The starting design was a 65-residue helical minibinder modelled against a bacterial thioesterase, with its second and third helices lying along a strand of the target. All structures and effects on binding described here were computed rather than measured.

Target sequence: MARVTLDLPEQFIYTHTINVRMTDLNTGKHVGNDQMISLLSEARYRFFCHIGFDQFDTDKQSIVVTDLVATYKTESFAQDDLQFEVGLMDFNKYGADLIFRVSKQPGGQLVVLAKQGFVFFDHQSHAIMPVPTAFREQFADLA

Starting design: MSEIERELRKAFREMKREAKKNGNTLEGFQKMVTKFFEEYAEDFTNEEYREYKRVALELLLELTQ

The predicted pose of the binder on its target:
């Protein structure tokens, strides 16, 4: 196999829709790779807020993205509605992988599959830390 | 050592040098990961992706110890 193939989780556990703005476009008038990374970051932020983990609480804990990979299937344009389905998979001692399936609405045309590995970071000890107990328990059925 | 691993370790050394001047190594690491991904967004094989993940975690552990 020449290119990465991304395994999908058994289920996606969060969904958010983003309407593509003209400011999300590159000079070729479509969503480029760097703009898609920014949209993925927004979906990630909203996912963590949804589950009760505000990654901007610098007094406690945050996440650190360690790797990113994507497979791009279809271009996106201004005013497209993109559905971001978010899942968790591949848990380890320090974190997990986020998996994103991005599709156009309506119709469901696949735009991007993306995966981001992350670890938890403790701001008081200034070190990476094991997956917090509350997070692990919240997602025990996925581990 | 793959070319991707060599380039990532090179980027990490450069990031560390700059972060010592600026004092924000974790933010530097995040920027390095993002920039590296933008450059290599669709070029990985499965083997290269696993190697990239392993190396990135190794480097972050080194940075935070």
């Amino acid at each position: 196999m020449a290119r990465v193939t991304l395994d999908l989780p058994e289920q996606f556990i969060y969904t958010h829709t983003i309407n593509v703005r003209m400011t999300d476009l590159n000079t070729g008038k479509h969503v480029g790779n760097d703009q898609m990374i920014s949209l993925l970051s927004e979906a990630r932020y909203r996912f963590f807020c949804h589950i009760g983990f505000d990654q901007f609480d610098t007094d406690k804990q945050s996440i650190v993205v360690t790797d990113l990979v994507a497979t791009y299937k279809t271009e996106s344009f201004a005013q497209d509605d993109l559905q971001f389905e978010v899942g968790l998979m591949d848990f380890n001692k320090y974190g997990a992988d986020l998996i994103f399936r991005v599709s156009k609405q309506p119709g469901g045309q696949l735009v991007v599959l993306a995966k981001q590995g992350f670890v938890f970071f403790d701001h008081q000890s200034h070190a990476i830390m094991p997956v917090p107990t509350a997070f692990r328990e919240q997602f025990a059925d996925l581990a | 050592m793959s070319e991707i691993e060599r380039e990532l370790r090179k980027a990490f050394r450069e990031m560390k040098r700059e972060a010592k001047k600026n004092g924000n190594t974790l933010e530097g690491f995040q920027k390095m990961v993002t920039k590296f991904f933008e450059e290599y967004a669709e070029d990985f094989t499965n083997e290269e992706y696993r190697e990239y993940k392993r190396v990135a975690l190794e480097l972050l552990l080194e940075l935070t110890q």

From helix 2, binder Leu26, Phe29, Gln30, Val33 and Phe37 covered the target strand running from Val64 to Ala70, while binder Glu38 lay against a target helix at Asp34 and Ile37. In the following loop, binder Phe44 formed a backbone hydrogen bond with target Val4. From helix 3, binder Asn46 hydrogen-bonded to target Thr5, binder Lys53 formed salt bridges with target Asp67 and Asp97, and binder Leu60 and Leu61 rested on target Ile128. All mutations were in the binder, and each variant was built from and compared with the working design, the best obtained up to that point.

Ala41Phe/Leu61Phe had much lower predicted affinity than the starting design, which was retained. Binder Ala41 had only grazed target Val69, Ala70 and Tyr72, and binder Leu61 had rested on target Ile128. The variant could not be placed confidently on the target. One or both rings may have been too bulky, but their effects could not be separated.

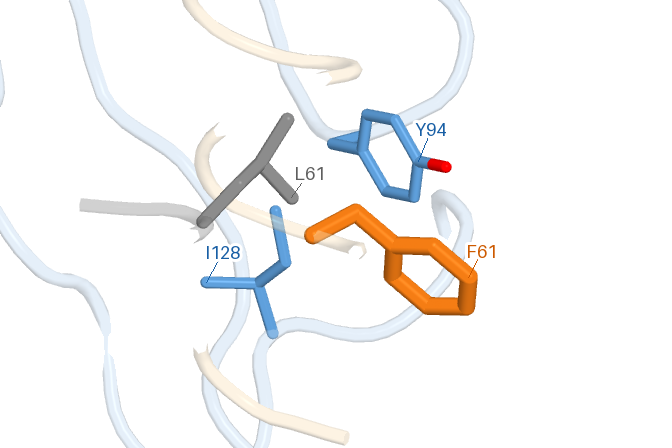
Leu61Phe near target Tyr94 and Ile128, with the old side chain in gray, the new one in orange and target residues in blue. Throughout, dashed lines are the polar contacts of just the one model drawn; the text follows the consensus of the predictions, so the two can differ.

Asp43Asn left predicted affinity essentially unchanged and was not adopted. The aspartate in this binder loop had made marginal contact with target Arg3, and the asparagine had no consistent partner, suggesting that the negative charge contributed little.

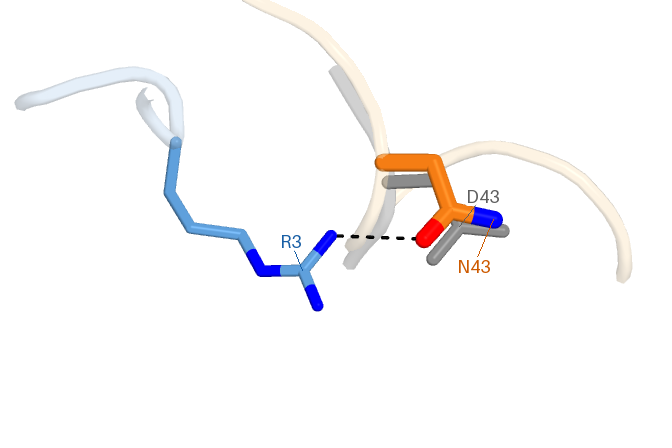
Asp43Asn and target Arg3.

With Gln30Trp/Asn46His, predicted affinity was far lower, and both mutations were discarded. Binder Gln30 had packed against target Val64 and Val65 and hydrogen-bonded to the latter's backbone, while binder Asn46 had hydrogen-bonded to target Thr5. No reliable binding mode emerged for the variant. Rigid rings may have been unable to reproduce the bonding geometry of these amides.

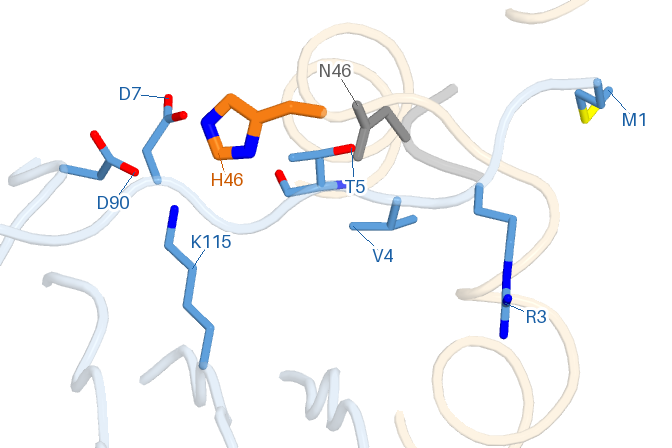
Asn46His among target residues including Arg3, Val4, Thr5 and Lys115.

Tyr52Phe gave higher predicted affinity and became the working design. In helix 3, the tyrosine had lain against target Asp67, whereas the phenylalanine also reached target Leu68. Removing the hydroxyl plausibly let the ring settle against this nonpolar side chain. Nearby, binder Tyr49 gained contact with target Asp67 and lost it with target Val4 and Lys115, so a wider adjustment may have contributed.

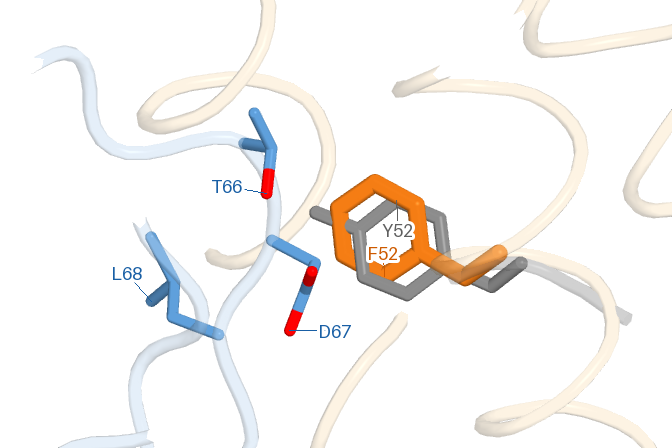
Tyr52Phe beside target Thr66, Asp67 and Leu68.

Predicted affinity rose with Glu38Leu/Asp43Asn, and both mutations were carried forward. Binder Glu38 had touched target Ile37 but placed its negative charge close to target Asp34. Leucine removed that likely repulsion and packed against target Asn33, Asp34 and Ile37. Position 43 had no persistent contact before or after, and Asp43Asn alone had been neutral, so the leucine was the probable source of the gain.

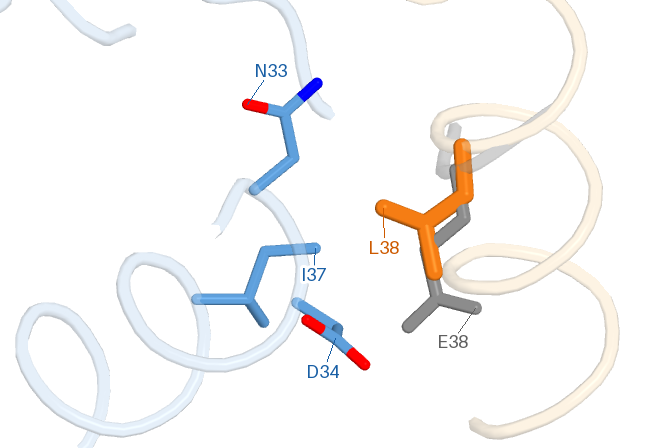
Glu38Leu facing target Asn33, Asp34 and Ile37.

Ala56Ile lowered predicted affinity and was not kept. Both side chains contacted target Thr66 from helix 3, so the larger one acquired no new partner. In helix 2, binder Gln30 lost its packing on target Val64, and binder Phe37 moved from target Val69 toward Val65, Thr66 and Asp67. The added bulk appeared to alter how the binder sat on the strand.

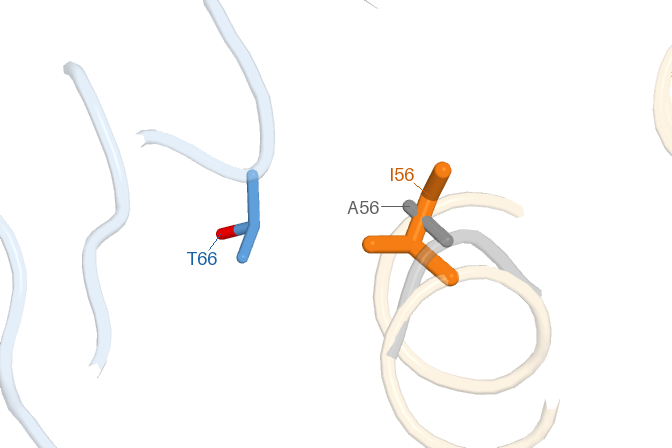
Ala56Ile and target Thr66.

For Phe29Ile/Ala56Leu, predicted affinity was much lower, and the working design stood. Binder Phe29 had reached target Val64, but the shorter isoleucine made no lasting contact. Leucine at position 56 still met only target Thr66, while binder Phe37 lost target Ile37 and Ala70. Both the missing ring and crowding at position 56 could have contributed.

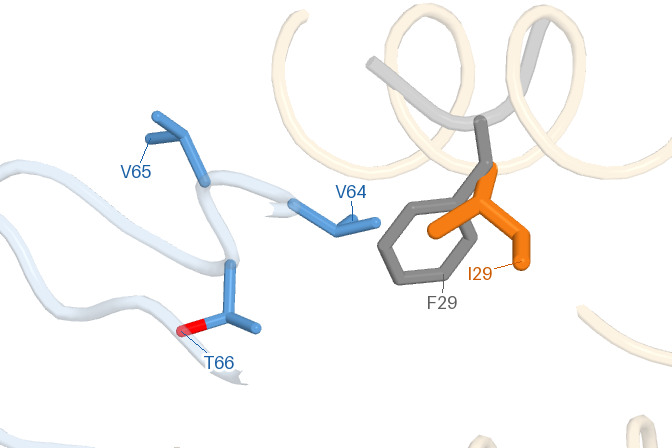
Phe29Ile near target Val64, Val65 and Thr66.

Phe37Val/Leu38Ile/Ala41Gly/Phe44Glu was rejected, with predicted affinity far below that of the working design. Binder Phe37 had spanned target Ile37, Leu68, Val69 and Ala70, of which valine reached only Leu68. Isoleucine at position 38 lost target Asn33, and glutamate at position 44 kept the backbone bond to target Val4 but no longer covered target Val69. Neither residue at position 41 engaged the target consistently, although glycine may have weakened the helix. The combined loss of nonpolar packing offered a likely explanation.

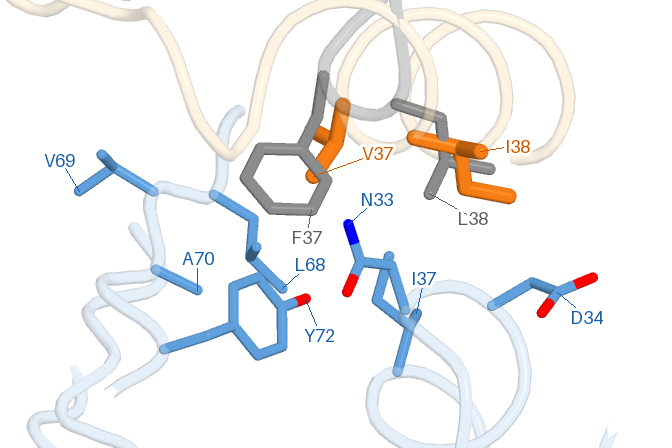
Phe37Val and Leu38Ile against target Asn33, Asp34, Ile37, Leu68, Val69, Ala70 and Tyr72.

Gln30Glu/Leu57Phe showed higher predicted affinity and became the working design. Like the glutamine, binder Glu30 packed on target Val64 and hydrogen-bonded to the backbone of target Val65. In helix 3, binder Leu57 had scarcely reached target Val119 and Ile128, whereas phenylalanine packed against both and against target Tyr94. The contacts pointed to better filling of this hydrophobic patch, although neither mutation was tested alone.

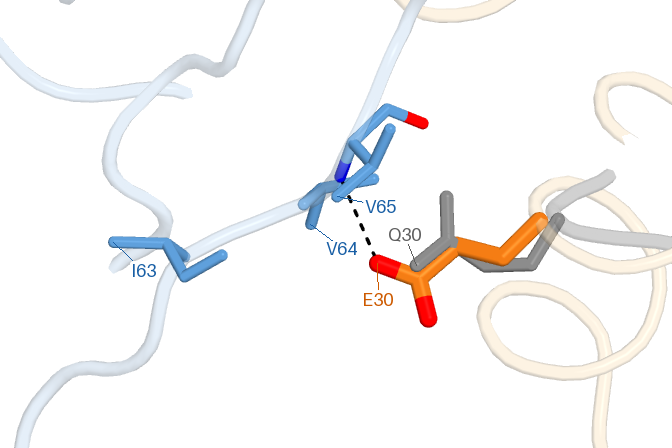
Gln30Glu alongside target Ile63, Val64 and Val65.

Glu30Asn/Thr34Ser sharply reduced predicted affinity and was set aside. Binder Asn30 retained contact with target Val64 and the backbone bond to target Val65. Binder Thr34 had only brushed target Ile37 and Leu68, while serine packed against both and hydrogen-bonded to target Gln116. These contacts did not explain the decline.

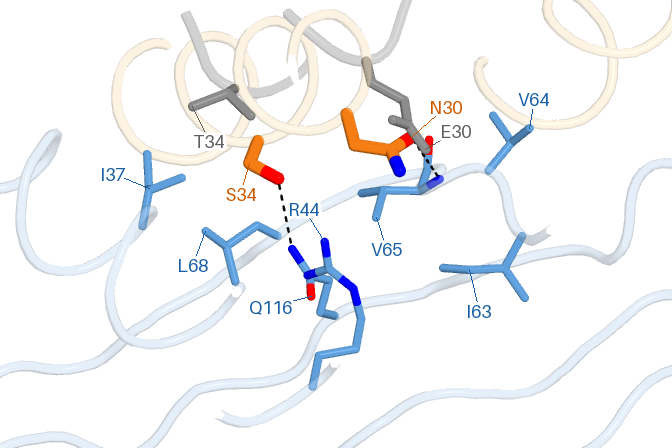
Glu30Asn and Thr34Ser with target residues including Ile37, Val64, Val65, Leu68 and Gln116.

Predicted affinity was much lower for Val33Arg/Phe37Val/Tyr49Gln/Lys53Tyr, which was not retained. Binder Val33, Phe37 and Tyr49 had together covered the target strand from Thr66 to Ala70, with Tyr49 hydrogen-bonding to target Asp67. Binder Lys53 had paired with target Asp67 and Asp97. The variant's position on the target was uncertain. Losing central aromatic packing together with the salt bridges could account for this, but no single mutation could be blamed.

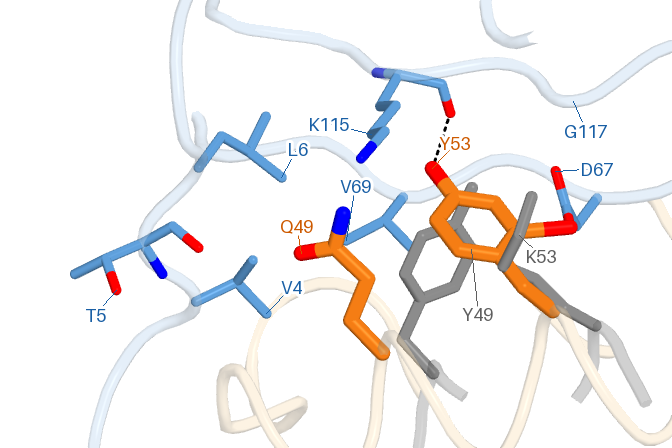
Tyr49Gln and Lys53Tyr near target residues including Val4, Asp67, Val69 and Lys115.

Leu61Lys made no appreciable difference to predicted affinity, so leucine was kept. Both residues packed on target Ile128 from near the end of helix 3. The aliphatic portion of lysine presumably substituted for leucine while its charge remained in solvent.

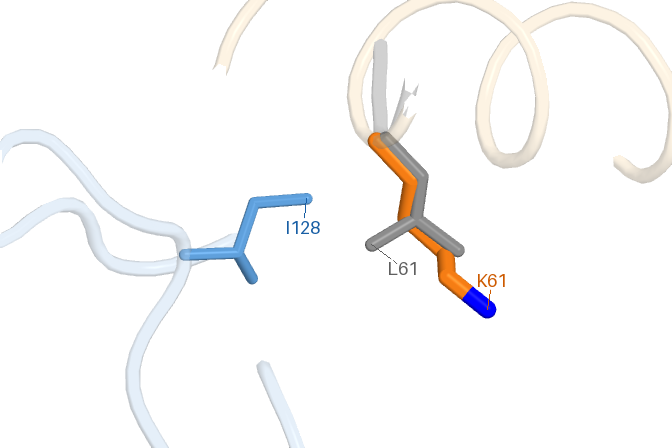
Leu61Lys and target Ile128.

Phe37Tyr/Glu42Gln/Ala56Ser/Thr64Val raised predicted affinity, and all four mutations entered the working design. Binder Tyr37 preserved the ring's packing on target Ile37, Leu68 and Val69, though not Ala70. Binder Gln42 hydrogen-bonded to target Asn33, which the glutamate had only skimmed in the preceding model. Binder Ser56 turned a marginal contact with target Thr66 into packing and a hydrogen bond to its backbone, with little added bulk. Binder Val64 met target Phe121 as threonine had, but with a wholly nonpolar side chain. The hydrogen bonds may have helped, although the gain could not be apportioned.

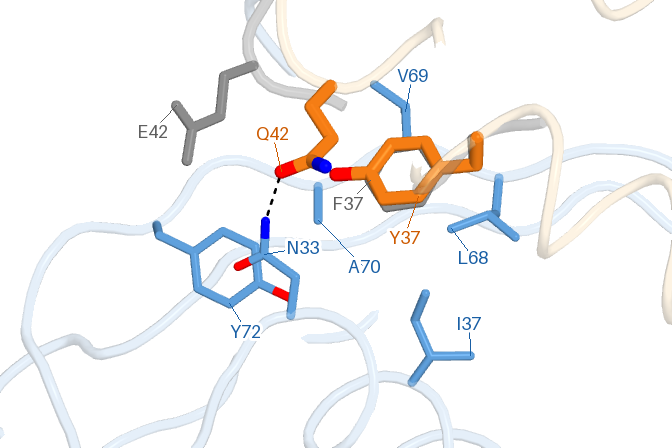
Phe37Tyr and Glu42Gln with target Asn33, Ile37, Leu68, Val69, Ala70 and Tyr72.

With Thr45Asp/Tyr49Phe, predicted affinity was about the same, and neither mutation was adopted. Binder Asp45 packed on target Arg3, where threonine had made only slight contact. Binder Phe49 gave up the hydrogen bond to target Asp67 but extended its packing to target Val4 and Leu68. Binder Asn46 also lost a hydrogen bond to target Thr5. Gains and losses may have balanced, and the hydroxyl at position 49 seemed dispensable here.

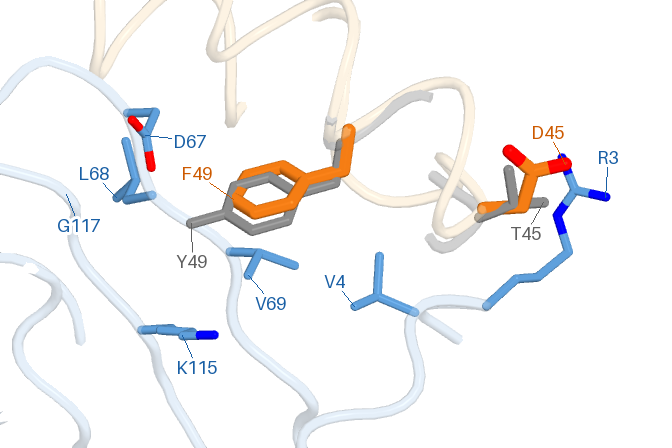
Tyr49Phe and Thr45Asp with target residues including Arg3, Val4, Asp67, Leu68 and Val69.

Thr34Ile/Lys53Asn produced a large drop in predicted affinity and was discarded. Isoleucine at binder position 34 kept contact with target Ile37 and added Leu68. Binder Asn53 hydrogen-bonded to target Asp67 but, being uncharged, could not replace the salt bridges to Asp67 and Asp97. Binder Leu26 and Glu30 also lost their packing on target Val64. The missing charge was a plausible cause, though the isoleucine may also have displaced helix 2.

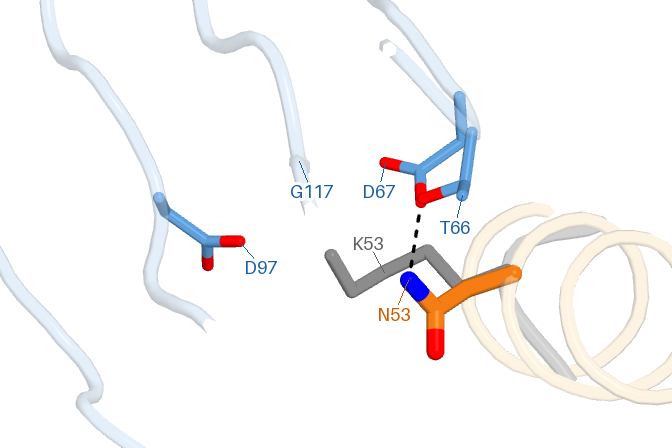
Lys53Asn near target Thr66, Asp67, Asp97 and Gly117.

Lys53Arg gave comparable predicted affinity, and lysine was retained. Arginine preserved the salt bridges to target Asp67 and Asp97, while bringing its charge close to target Lys115. The result was consistent with this acidic site accepting either long, basic side chain.

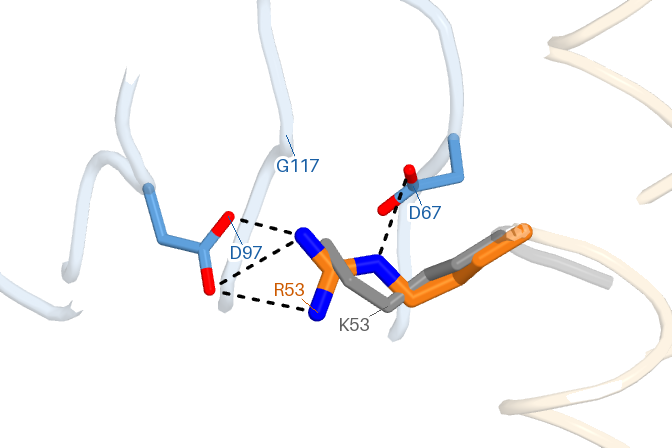
Lys53Arg with target Asp67, Asp97 and Gly117.

Glu30Ser/Phe44Asp/Tyr49Asn/Ser56Gln had far lower predicted affinity and was not carried forward. Binder Glu30, Phe44 and Ser56 had hydrogen-bonded to the target backbone at Val65, Val4 and Thr66, respectively, and binder Tyr49 had engaged target Asp67 and Val69. No dependable complex was obtained. Shorter reach at position 30, the loss of aromatic rings and greater bulk at position 56 were all possible causes.

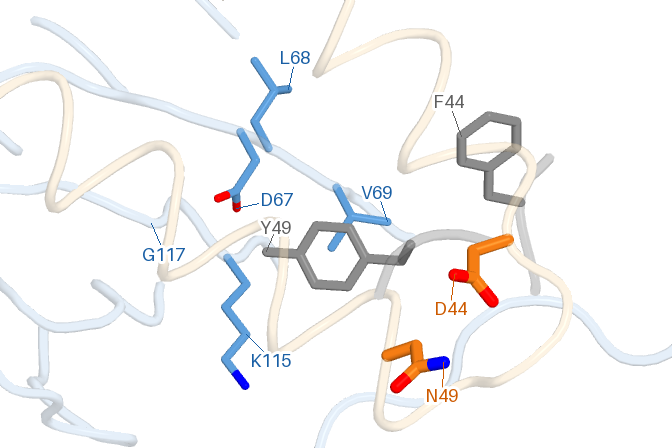
Tyr49Asn and Phe44Asp near target Asp67, Leu68, Val69, Lys115 and Gly117, with the variant superimposed on the working design's pose.

The best design overall carried Gln30Glu/Phe37Tyr/Glu38Leu/Glu42Gln/Asp43Asn/Tyr52Phe/Ala56Ser/Leu57Phe/Thr64Val. Its predicted affinity was much higher than that of the starting design, and its interface was modelled with confidence.

Final design: MSEIERELRKAFREMKREAKKNGNTLEGFEKMVTKFYLEYAQNFTNEEYREFKRVSFELLLELVQ

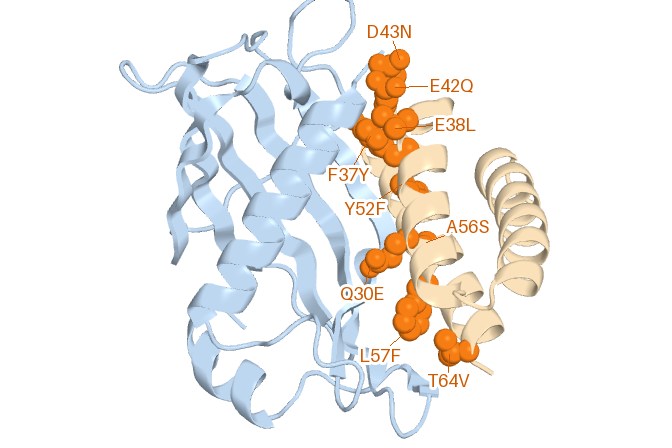
The final complex, with the target in pale blue, the binder in pale orange and side chains that differ from the starting design as orange spheres.

Taken together, the predictions favored a binder that covered the target strand from Val64 to Val69 with nonpolar side chains and hydrogen-bonded to its backbone. The preferred residues were aromatic at binder positions 29, 37 and 49, with phenylalanine over tyrosine at 52 and phenylalanine at 57 against target Tyr94, Val119 and Ile128. Leucine suited binder position 38, beside target Asp34 and Ile37. The favored polar contacts came from glutamate or glutamine at binder position 30 to the target Val65 backbone, a small serine at 56 to the target Thr66 backbone, and lysine or arginine at 53 to target Asp67 and Asp97. Binder Gln42, Phe44 and Asn46 added hydrogen bonds to target Asn33, Val4 and Thr5, respectively, while binder positions 43 and 61 tolerated the single mutations tried.

The predictions argued against bulk at binder position 56 and a negative charge next to target Asp34. They also disfavored replacing the rings at binder positions 29, 37, 44 and 49 with smaller side chains or removing the positive charge at 53, although these preferences were inferred from variants carrying several mutations at once.